Side-chain substitutions in a nanobody against a nitroreductase domain

The target was a bacterial nitroreductase domain-containing protein: MSADSSAVVDQIIRDRRTTKVLAPEPLDVPAERDWTELFEDAAWAPFHRPADASHRQGSLDGIMPWRFHVLNAKLCRELREALADREAGKIRDMLASADLLVLATWLPNPAEVSSPNLYAGSLENMEHIAAASCAIQNVLLAATARNIPNYWSSGGVLRSVDVAERLGISPAEILLGAIFLFPEQTGEGVQVVHSKLRDQRTPLPSWVHTIEEIAAVS

The starting nanobody, numbered sequentially along its chain, was: QVQLVESGGGLVQPGGSLRLSCAASGSISRFLYVGWYRQAPGEQRESVASMSWNGGTNYADSVKGRFTISRDNAKNTVALQMNSLKPEDTAVYYCHAVRIDYYRAQEYWGQGTQVTVSS

A model of the two together, with the target as the first chain:
Amino acid sequence: MSADSSAVVDQIIRDRRTTKVLAPEPLDVPAERDWTELFEDAAWAPFHRPADASHRQGSLDGIMPWRFHVLNAKLCRELREALADREAGKIRDMLASADLLVLATWLPNPAEVSSPNLYAGSLENMEHIAAASCAIQNVLLAATARNIPNYWSSGGVLRSVDVAERLGISPAEILLGAIFLFPEQTGEGVQVVHSKLRDQRTPLPSWVHTIEEIAAVS
Amino acid sequence: QVQLVESGGGLVQPGGSLRLSCAASGSISRFLYVGWYRQAPGEQRESVASMSWNGGTNYADSVKGRFTISRDNAKNTVALQMNSLKPEDTAVYYCHAVRIDYYRAQEYWGQGTQVTVSS
Repeated sequence: MSADSSAVVDQIIRDRRTTKVLAPEPLDVPAERDWTELFEDAAWAPFHRPADASHRQGSLDGIMPWRFHVLNAKLCRELREALADREAGKIRDMLASADLLVLATWLPNPAEVSSPNLYAGSLENMEHIAAASCAIQNVLLAATARNIPNYWSSGGVLRSVDVAERLGISPAEILLGAIFLFPEQTGEGVQVVHSKLRDQRTPLPSWVHTIEEIAAVS
Repeated sequence: QVQLVESGGGLVQPGGSLRLSCAASGSISRFLYVGWYRQAPGEQRESVASMSWNGGTNYADSVKGRFTISRDNAKNTVALQMNSLKPEDTAVYYCHAVRIDYYRAQEYWGQGTQVTVSS
């Protein structure tokens, strides 16, 4: 670690903000960019358990309990067209502007799956969701450090079985986030929207409790 | 919406064979699981055979070695080959499938087809 690394880390963490770039019409596809460093940073997320063996039978067989399905800008524009007949909300306009889309999934243990629940509420699945969330957060921080506007969407229409089929996403993967990376600069007619909740963070005493003593139990 | 329609049930003598088929109105390649349940009169519905998205199979102990589940993704069908049938296999057999869509696990059931093994 270099000197002053804590100040750099604090700056990046605090600078990360939800940023939606909404284009009514598709933006030009940018020149090819190498995203490898963002994915390498995501790979260093902590995880408590390896993915179940059932998720490791194909070519996408990583030990981590997450998968990234990545669309470049050209494919984002094509997906926008493929979804023209669907209710997509702001997703449509973000597919028009994105330089990259990462569909980040997590891998449930193949225990019990009961309608309507997506997954069993087990410690193992909670740990897998947490690990995948750490990988996503690493991407957001790495993007922020590179001045790349970014957004973790819950995914909307991108969670549909139709999209999973089109993109070859395993039916056993569960979307955790649609991570949009946008161009730093945009032209006229493109709307940039930030999260309203950013400014509603409550003070430390509302969620940090310093333990002053450990109570005796009978 | 996916509809499942069973066929191939009927009356058969002990030791005989039947092949059940389940036609799906949509792509079966997207199901997390497909399979067969059965329910005899006065009994609870029980799992008979299932096939996971990656081709793994599971069978009830009472049918292992006699029943075989298969699927044909091109025809959107799931089949249950039932050999060496016994009177205790008499039941209504239901096609069952589960997939994940948006925020829910969606479960689908067929109407059922009667299998009767009479001695």

Every structure and outcome here reflects a computed view of the interface, not a laboratory measurement.

Round 1 combined W53F and A105L. In the binder, Trp53 of CDR2 lay against target Ser54, His55, Pro110, Pro171 and Ala172, while Ala105 of CDR3 made backbone hydrogen bonds to target Ser115 and Pro116. For this variant, the interface was predicted to bind worse, and the starting design remained the reference. Phe53 reached target Ala111 but lost Ser54, His55 and Pro110, and Leu105 exchanged the hydrogen bonds for contact with target Val113 and Asn117. Either the smaller ring or the lost backbone pairing could have been responsible.

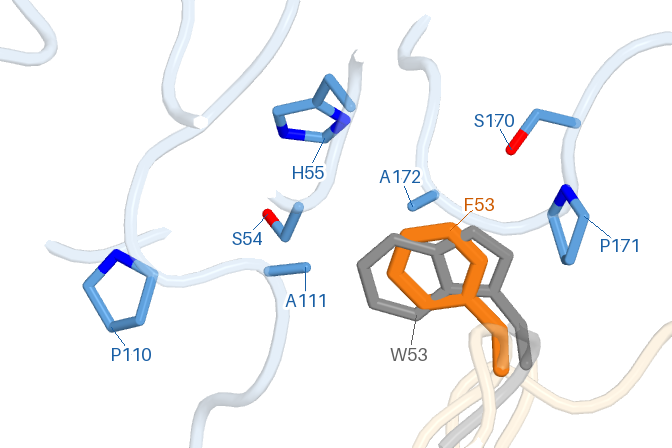
W53F is shown with the old side chain in gray, the new one in orange, and target residues including Ser54, His55, Pro110 and Pro171 in blue. Here and below, any dashes link polar atoms that lie close in one sampled model; the description keeps to bonds found in a majority of the models.

Round 2 introduced R30M and Y103G. Arg30 of CDR1 rested on target Val161, Ala164, Glu165 and Pro171 and hydrogen-bonded to the Ile169 backbone, while Tyr103 leaned on target Arg159. The pair was predicted to favor complex formation and became the reference. Met30 covered the same patch without the hydrogen bond, and Gly103 only grazed target Leu118 and Arg159. Binder Ser29 gained a hydrogen bond to target Glu165, although binder Tyr102 and Ala105 lost backbone bonds. Methionine plausibly suited this largely nonpolar patch, but its contribution could not be separated from that of glycine.

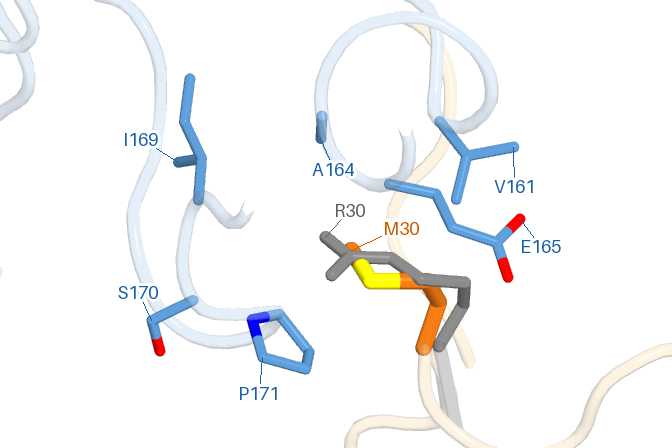
R30M is shown with target Val161, Ala164, Glu165, Ile169 and Pro171.

Round 3 tested S29Q and H96I. Ser29 hydrogen-bonded to target Glu165, whereas His96 had no consistent target partner. The variant's predicted binding paralleled that of the reference, which was kept. Gln29 lost the bond and merely brushed target Pro171, and Ile96 stayed out of contact, suggesting that this hydrogen bond was dispensable.

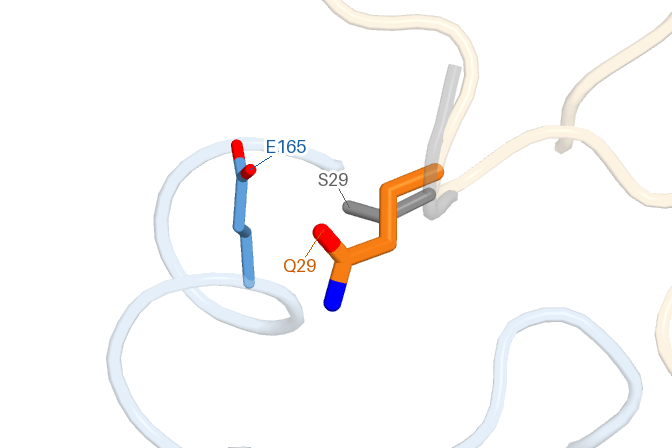
S29Q is shown beside target Glu165.

Round 4 paired N54K with Y102Q. Binder Asn54 hydrogen-bonded to the backbone of target Ser54. Tyr102 hydrogen-bonded to target Arg86, lay over Gly156, Val157 and Ser160, and paired backbones with Arg159. The resulting binder was expected to grip less firmly than the reference and was set aside. Lys54 preserved its bond. Gln102 kept the backbone pairing and bonded to the backbones of target Gly156 and Ser160, but lost Arg86 and Val157. New polar contacts may have been a poor exchange for the tyrosine's reach and flat surface.

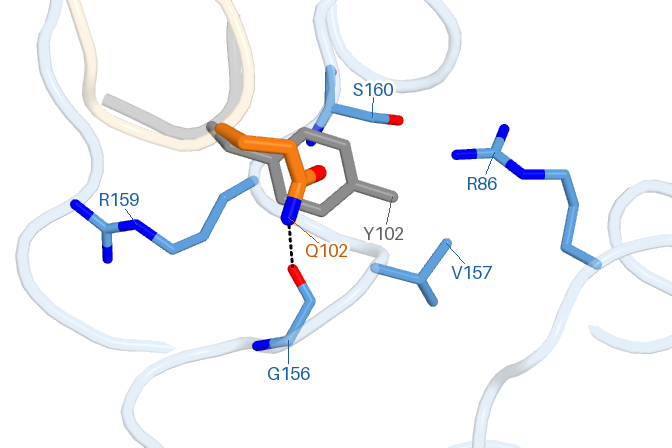
Y102Q is shown with target Arg86, Gly156, Val157, Arg159 and Ser160.

Round 5 made M30V and R104F. Met30 spanned target Val161, Ala164, Glu165 and Pro171, while Arg104 scarcely reached target Leu118. Compared with the reference, the substitutions produced looser predicted binding and were dropped. Val30 no longer met target Ala164 or Pro171, and binder Ser29 lost its hydrogen bond. Since Phe104 remained peripheral, the likelier cause was that the short, branched valine could not span the patch.

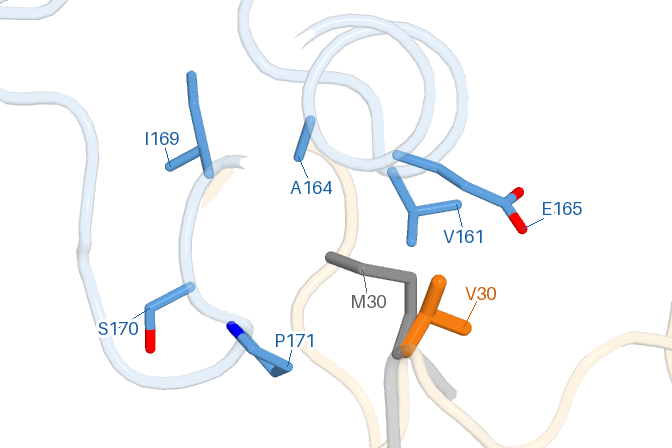
M30V is shown with target Val161, Ala164, Glu165 and Pro171.

Round 6 combined S27D and D101L. Ser27 hydrogen-bonded to target Glu165, and Asp101 both touched target Val161 and bonded to its backbone. The interface was predicted to bind far worse, so the reference stood. No reliable pose emerged from which to read new contacts. In principle, Asp27 could repel the target glutamate, and a leucine side chain cannot accept a hydrogen bond as Asp101 can.

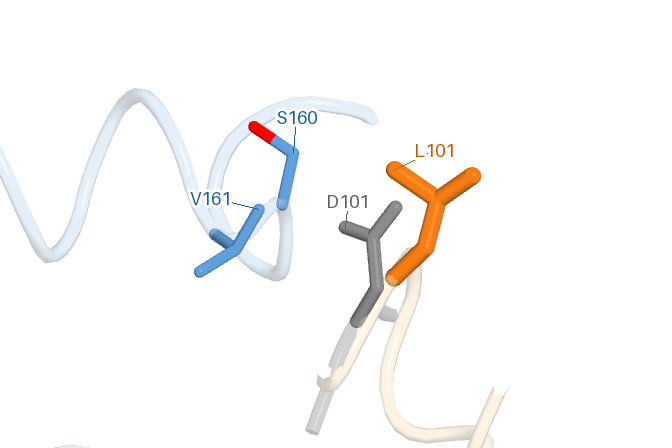
D101L is shown with target Ser160 and Val161.

Round 7 coupled D101L with M30F, replacing the same aspartate and the methionine that lay between target Val161 and Pro171. By prediction, the pair strongly disfavored complex formation, and it was discarded. Again the binder could not be placed with confidence. The shared substitution cast suspicion on the loss of Asp101, although a rigid ring at position 30 may also have fitted badly.

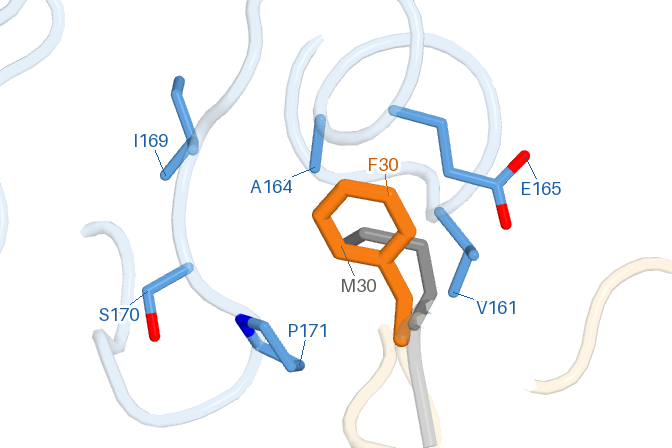
M30F is shown with target Val161, Ala164, Glu165 and Pro171.

Round 8 introduced L32R and R104G. Leu32 sat against target Ala172, and Arg104 lightly touched target Leu118. In predicted binding, the variant fell far short of the reference and was not retained. Its pose was too uncertain to explain why. A charge in a nonpolar contact and added flexibility in CDR3 were both possible costs.

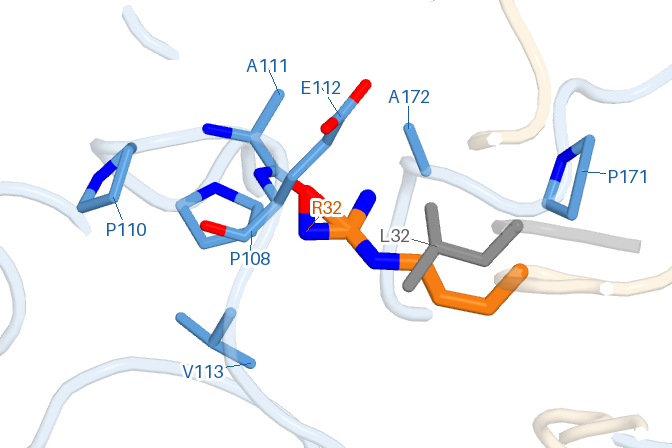
L32R is shown with target Pro110, Val113, Pro171 and Ala172.

Round 9 tested R99V and Y102D. Arg99 lay against target Val161, and Tyr102 bridged target Arg86 and the segment from Gly156 to Ser160. This binder was expected to grip far less firmly, leaving the reference in place. No dependable arrangement was found. Aspartate might seem a natural partner for the nearby target arginines, but it lacks the length and ring of tyrosine, and shortening residue 99 may have compounded the loss.

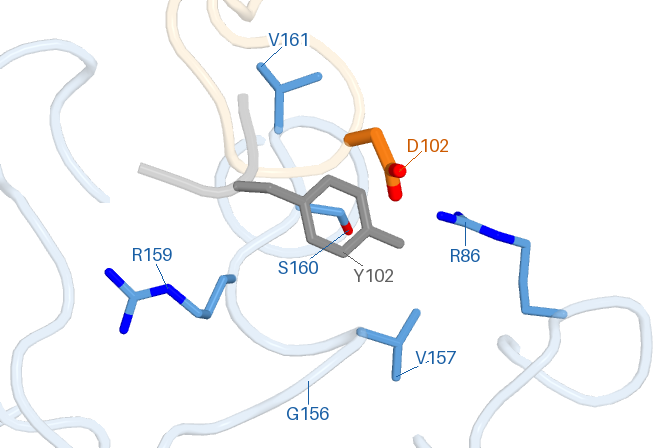
Y102D, laid onto the earlier design's pose, is shown with target Arg86, Val157, Arg159 and Ser160.

Round 10 made I100F and G103Q. Ile100 contacted target Leu118, while Gly103 skimmed Leu118 and Arg159. The substitutions produced roughly equivalent predicted binding and were not adopted. Phe100 still met target Leu118, and Gln103 settled against target Arg159. Binder Glu107 gained a hydrogen bond to target Ser115, but binder Tyr33 lost its contacts, so gains and losses may have cancelled.

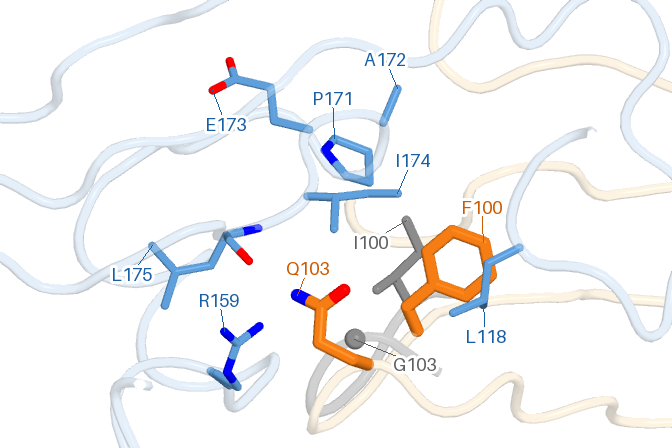
I100F and G103Q are shown with target Leu118, Arg159 and Ile174.

Round 11 paired Y33L with N54L. Tyr33 touched target Val113 and hydrogen-bonded to the Ala111 backbone, as Asn54 did to the backbone of target Ser54. The interface was predicted to bind much as before, and the reference was unchanged. Both bonds disappeared, but Leu33 kept target Val113, Leu54 met target Ser54 and Gln57, and binder Leu32 gained target Leu118 and Pro171. Extra packing apparently made up for the lost polar contacts.

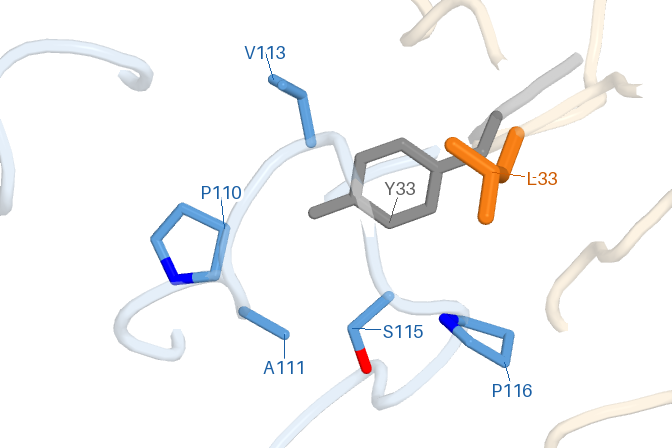
Y33L is shown with target Pro110, Ala111 and Val113.

Round 12 combined N54S and G103Q, replacing the asparagine bonded to target Ser54 and the glycine near target Leu118 and Arg159. The pair was predicted to disfavor complex formation and was dropped. Gln103 hydrogen-bonded to target Arg159, but the binder's new serine found no stable partner. Because G103Q had been tolerated in round 10, the likelier liability was serine, which unlike leucine offered no packing in place of the lost bond.

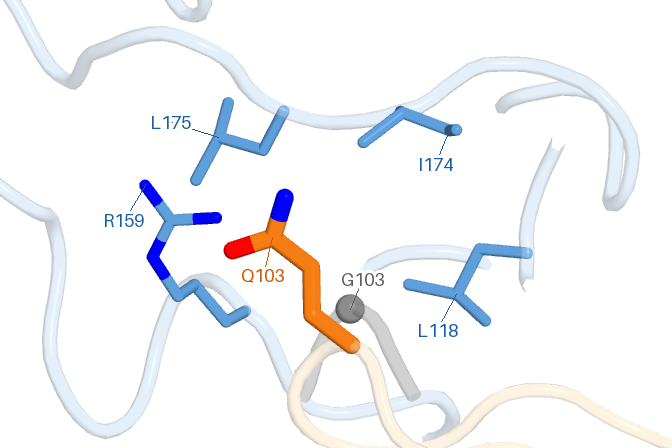
G103Q is shown with target Leu118, Arg159, Ile174 and Leu175.

Round 13 introduced N54T and R99F, at residues that engaged target Ser54 and Val161, respectively. The variant's modelled binding greatly underperformed that of the reference, which was kept. Thr54 only grazed target Ser54 and Gln57, Phe99 still touched target Val161, and binder Ser29 lost its hydrogen bond. These changes did not readily explain so large a decline, though the charge of Arg99 may have mattered.

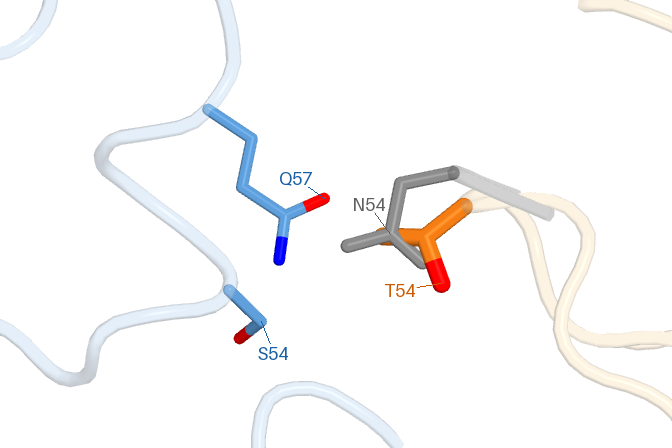
N54T is shown with target Ser54 and Gln57.

Round 14 tested A105L and E107Q. In the reference, Ala105 touched target Leu118, and Glu107 lay at the fringe of target Ser114 and Ser115. The resulting binder was expected to grip more firmly and became the reference. Leu105 rested on target Pro116 and Asn117, while Gln107 remained marginal. The larger side chain may have fitted this target loop better, or removing a charge may have helped. A105L had also appeared in round 1, but with a different partner substitution and different contacts, so its value probably depended on context.

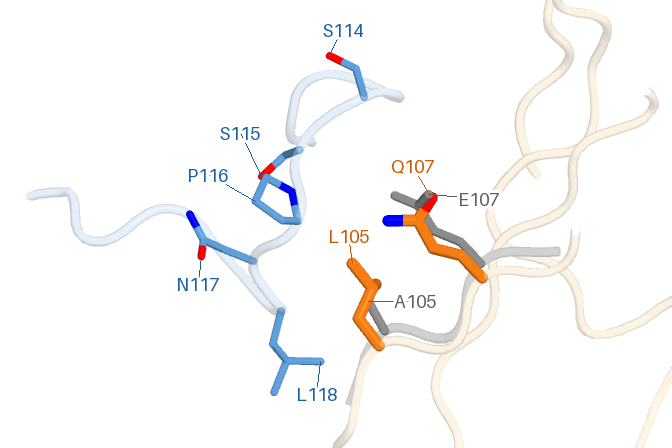
A105L and E107Q are shown with the target loop from Ser114 to Leu118.

Round 15 made R99Y and L105I. Arg99 contacted target Val161, and Leu105 contacted target Pro116 and Asn117. Compared with the reference, the substitutions produced looser predicted binding and were discarded. Those contacts all persisted and Ile105 added target Leu118, so the contacts did not account for the result.

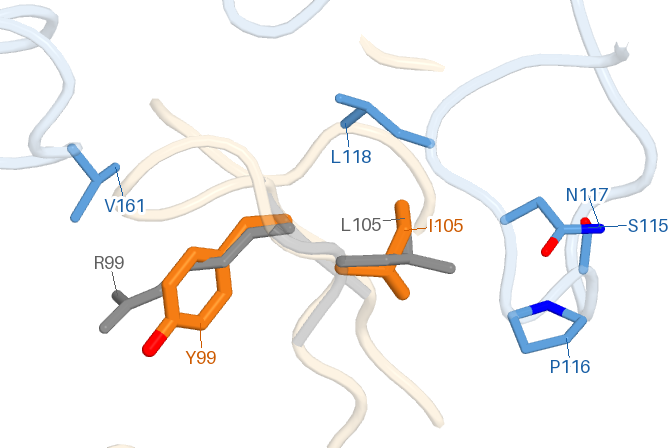
L105I and R99Y are shown with target Pro116, Asn117, Leu118 and Val161.

The best design was that of round 14, carrying R30M, Y103G, A105L and E107Q. It was predicted to bind far better than the starting nanobody, with moderate confidence in the modelled interface.

Its sequence was: QVQLVESGGGLVQPGGSLRLSCAASGSISMFLYVGWYRQAPGEQRESVASMSWNGGTNYADSVKGRFTISRDNAKNTVALQMNSLKPEDTAVYYCHAVRIDYGRLQQYWGQGTQVTVSS

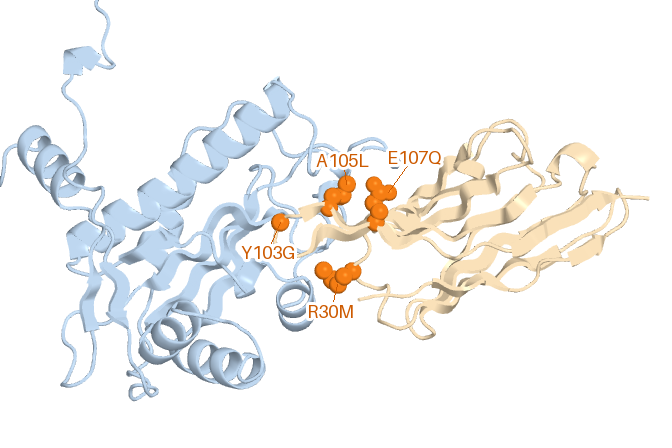
The final complex is shown with the target in pale blue, the binder in pale orange and the side chains that differ from the start as orange spheres.

Against this target, the predictions favored a CDR3 that held the region from Gly156 to Val161 through three binder residues: Arg99 against target Val161, Asp101 as a hydrogen-bond acceptor for its backbone, and Tyr102 as a ring long enough to reach target Arg86. Every variant that replaced one of them fared worse, although none was changed alone. Around this core, the predictions favored nonpolar binder side chains: a long, flexible methionine at 30, leucine at 32 against target Ala172, tryptophan at 53 over target Pro171 and Ala172, and leucine at 105 on target Pro116 and Asn117, accompanied by Gly103 and a neutral Gln107.

Binder positions 29, 33, 96, 100 and 103 tolerated some change, and position 54 appeared to accept either a hydrogen bond or leucine packing. With the caution that substitutions always came in pairs, the predictions argued against valine or phenylalanine at 30, a negative charge at 27, a positive charge at 32, a smaller ring at 53, serine or threonine at 54, valine or aromatics at 99, leucine at 101, and loss of the ring at 102.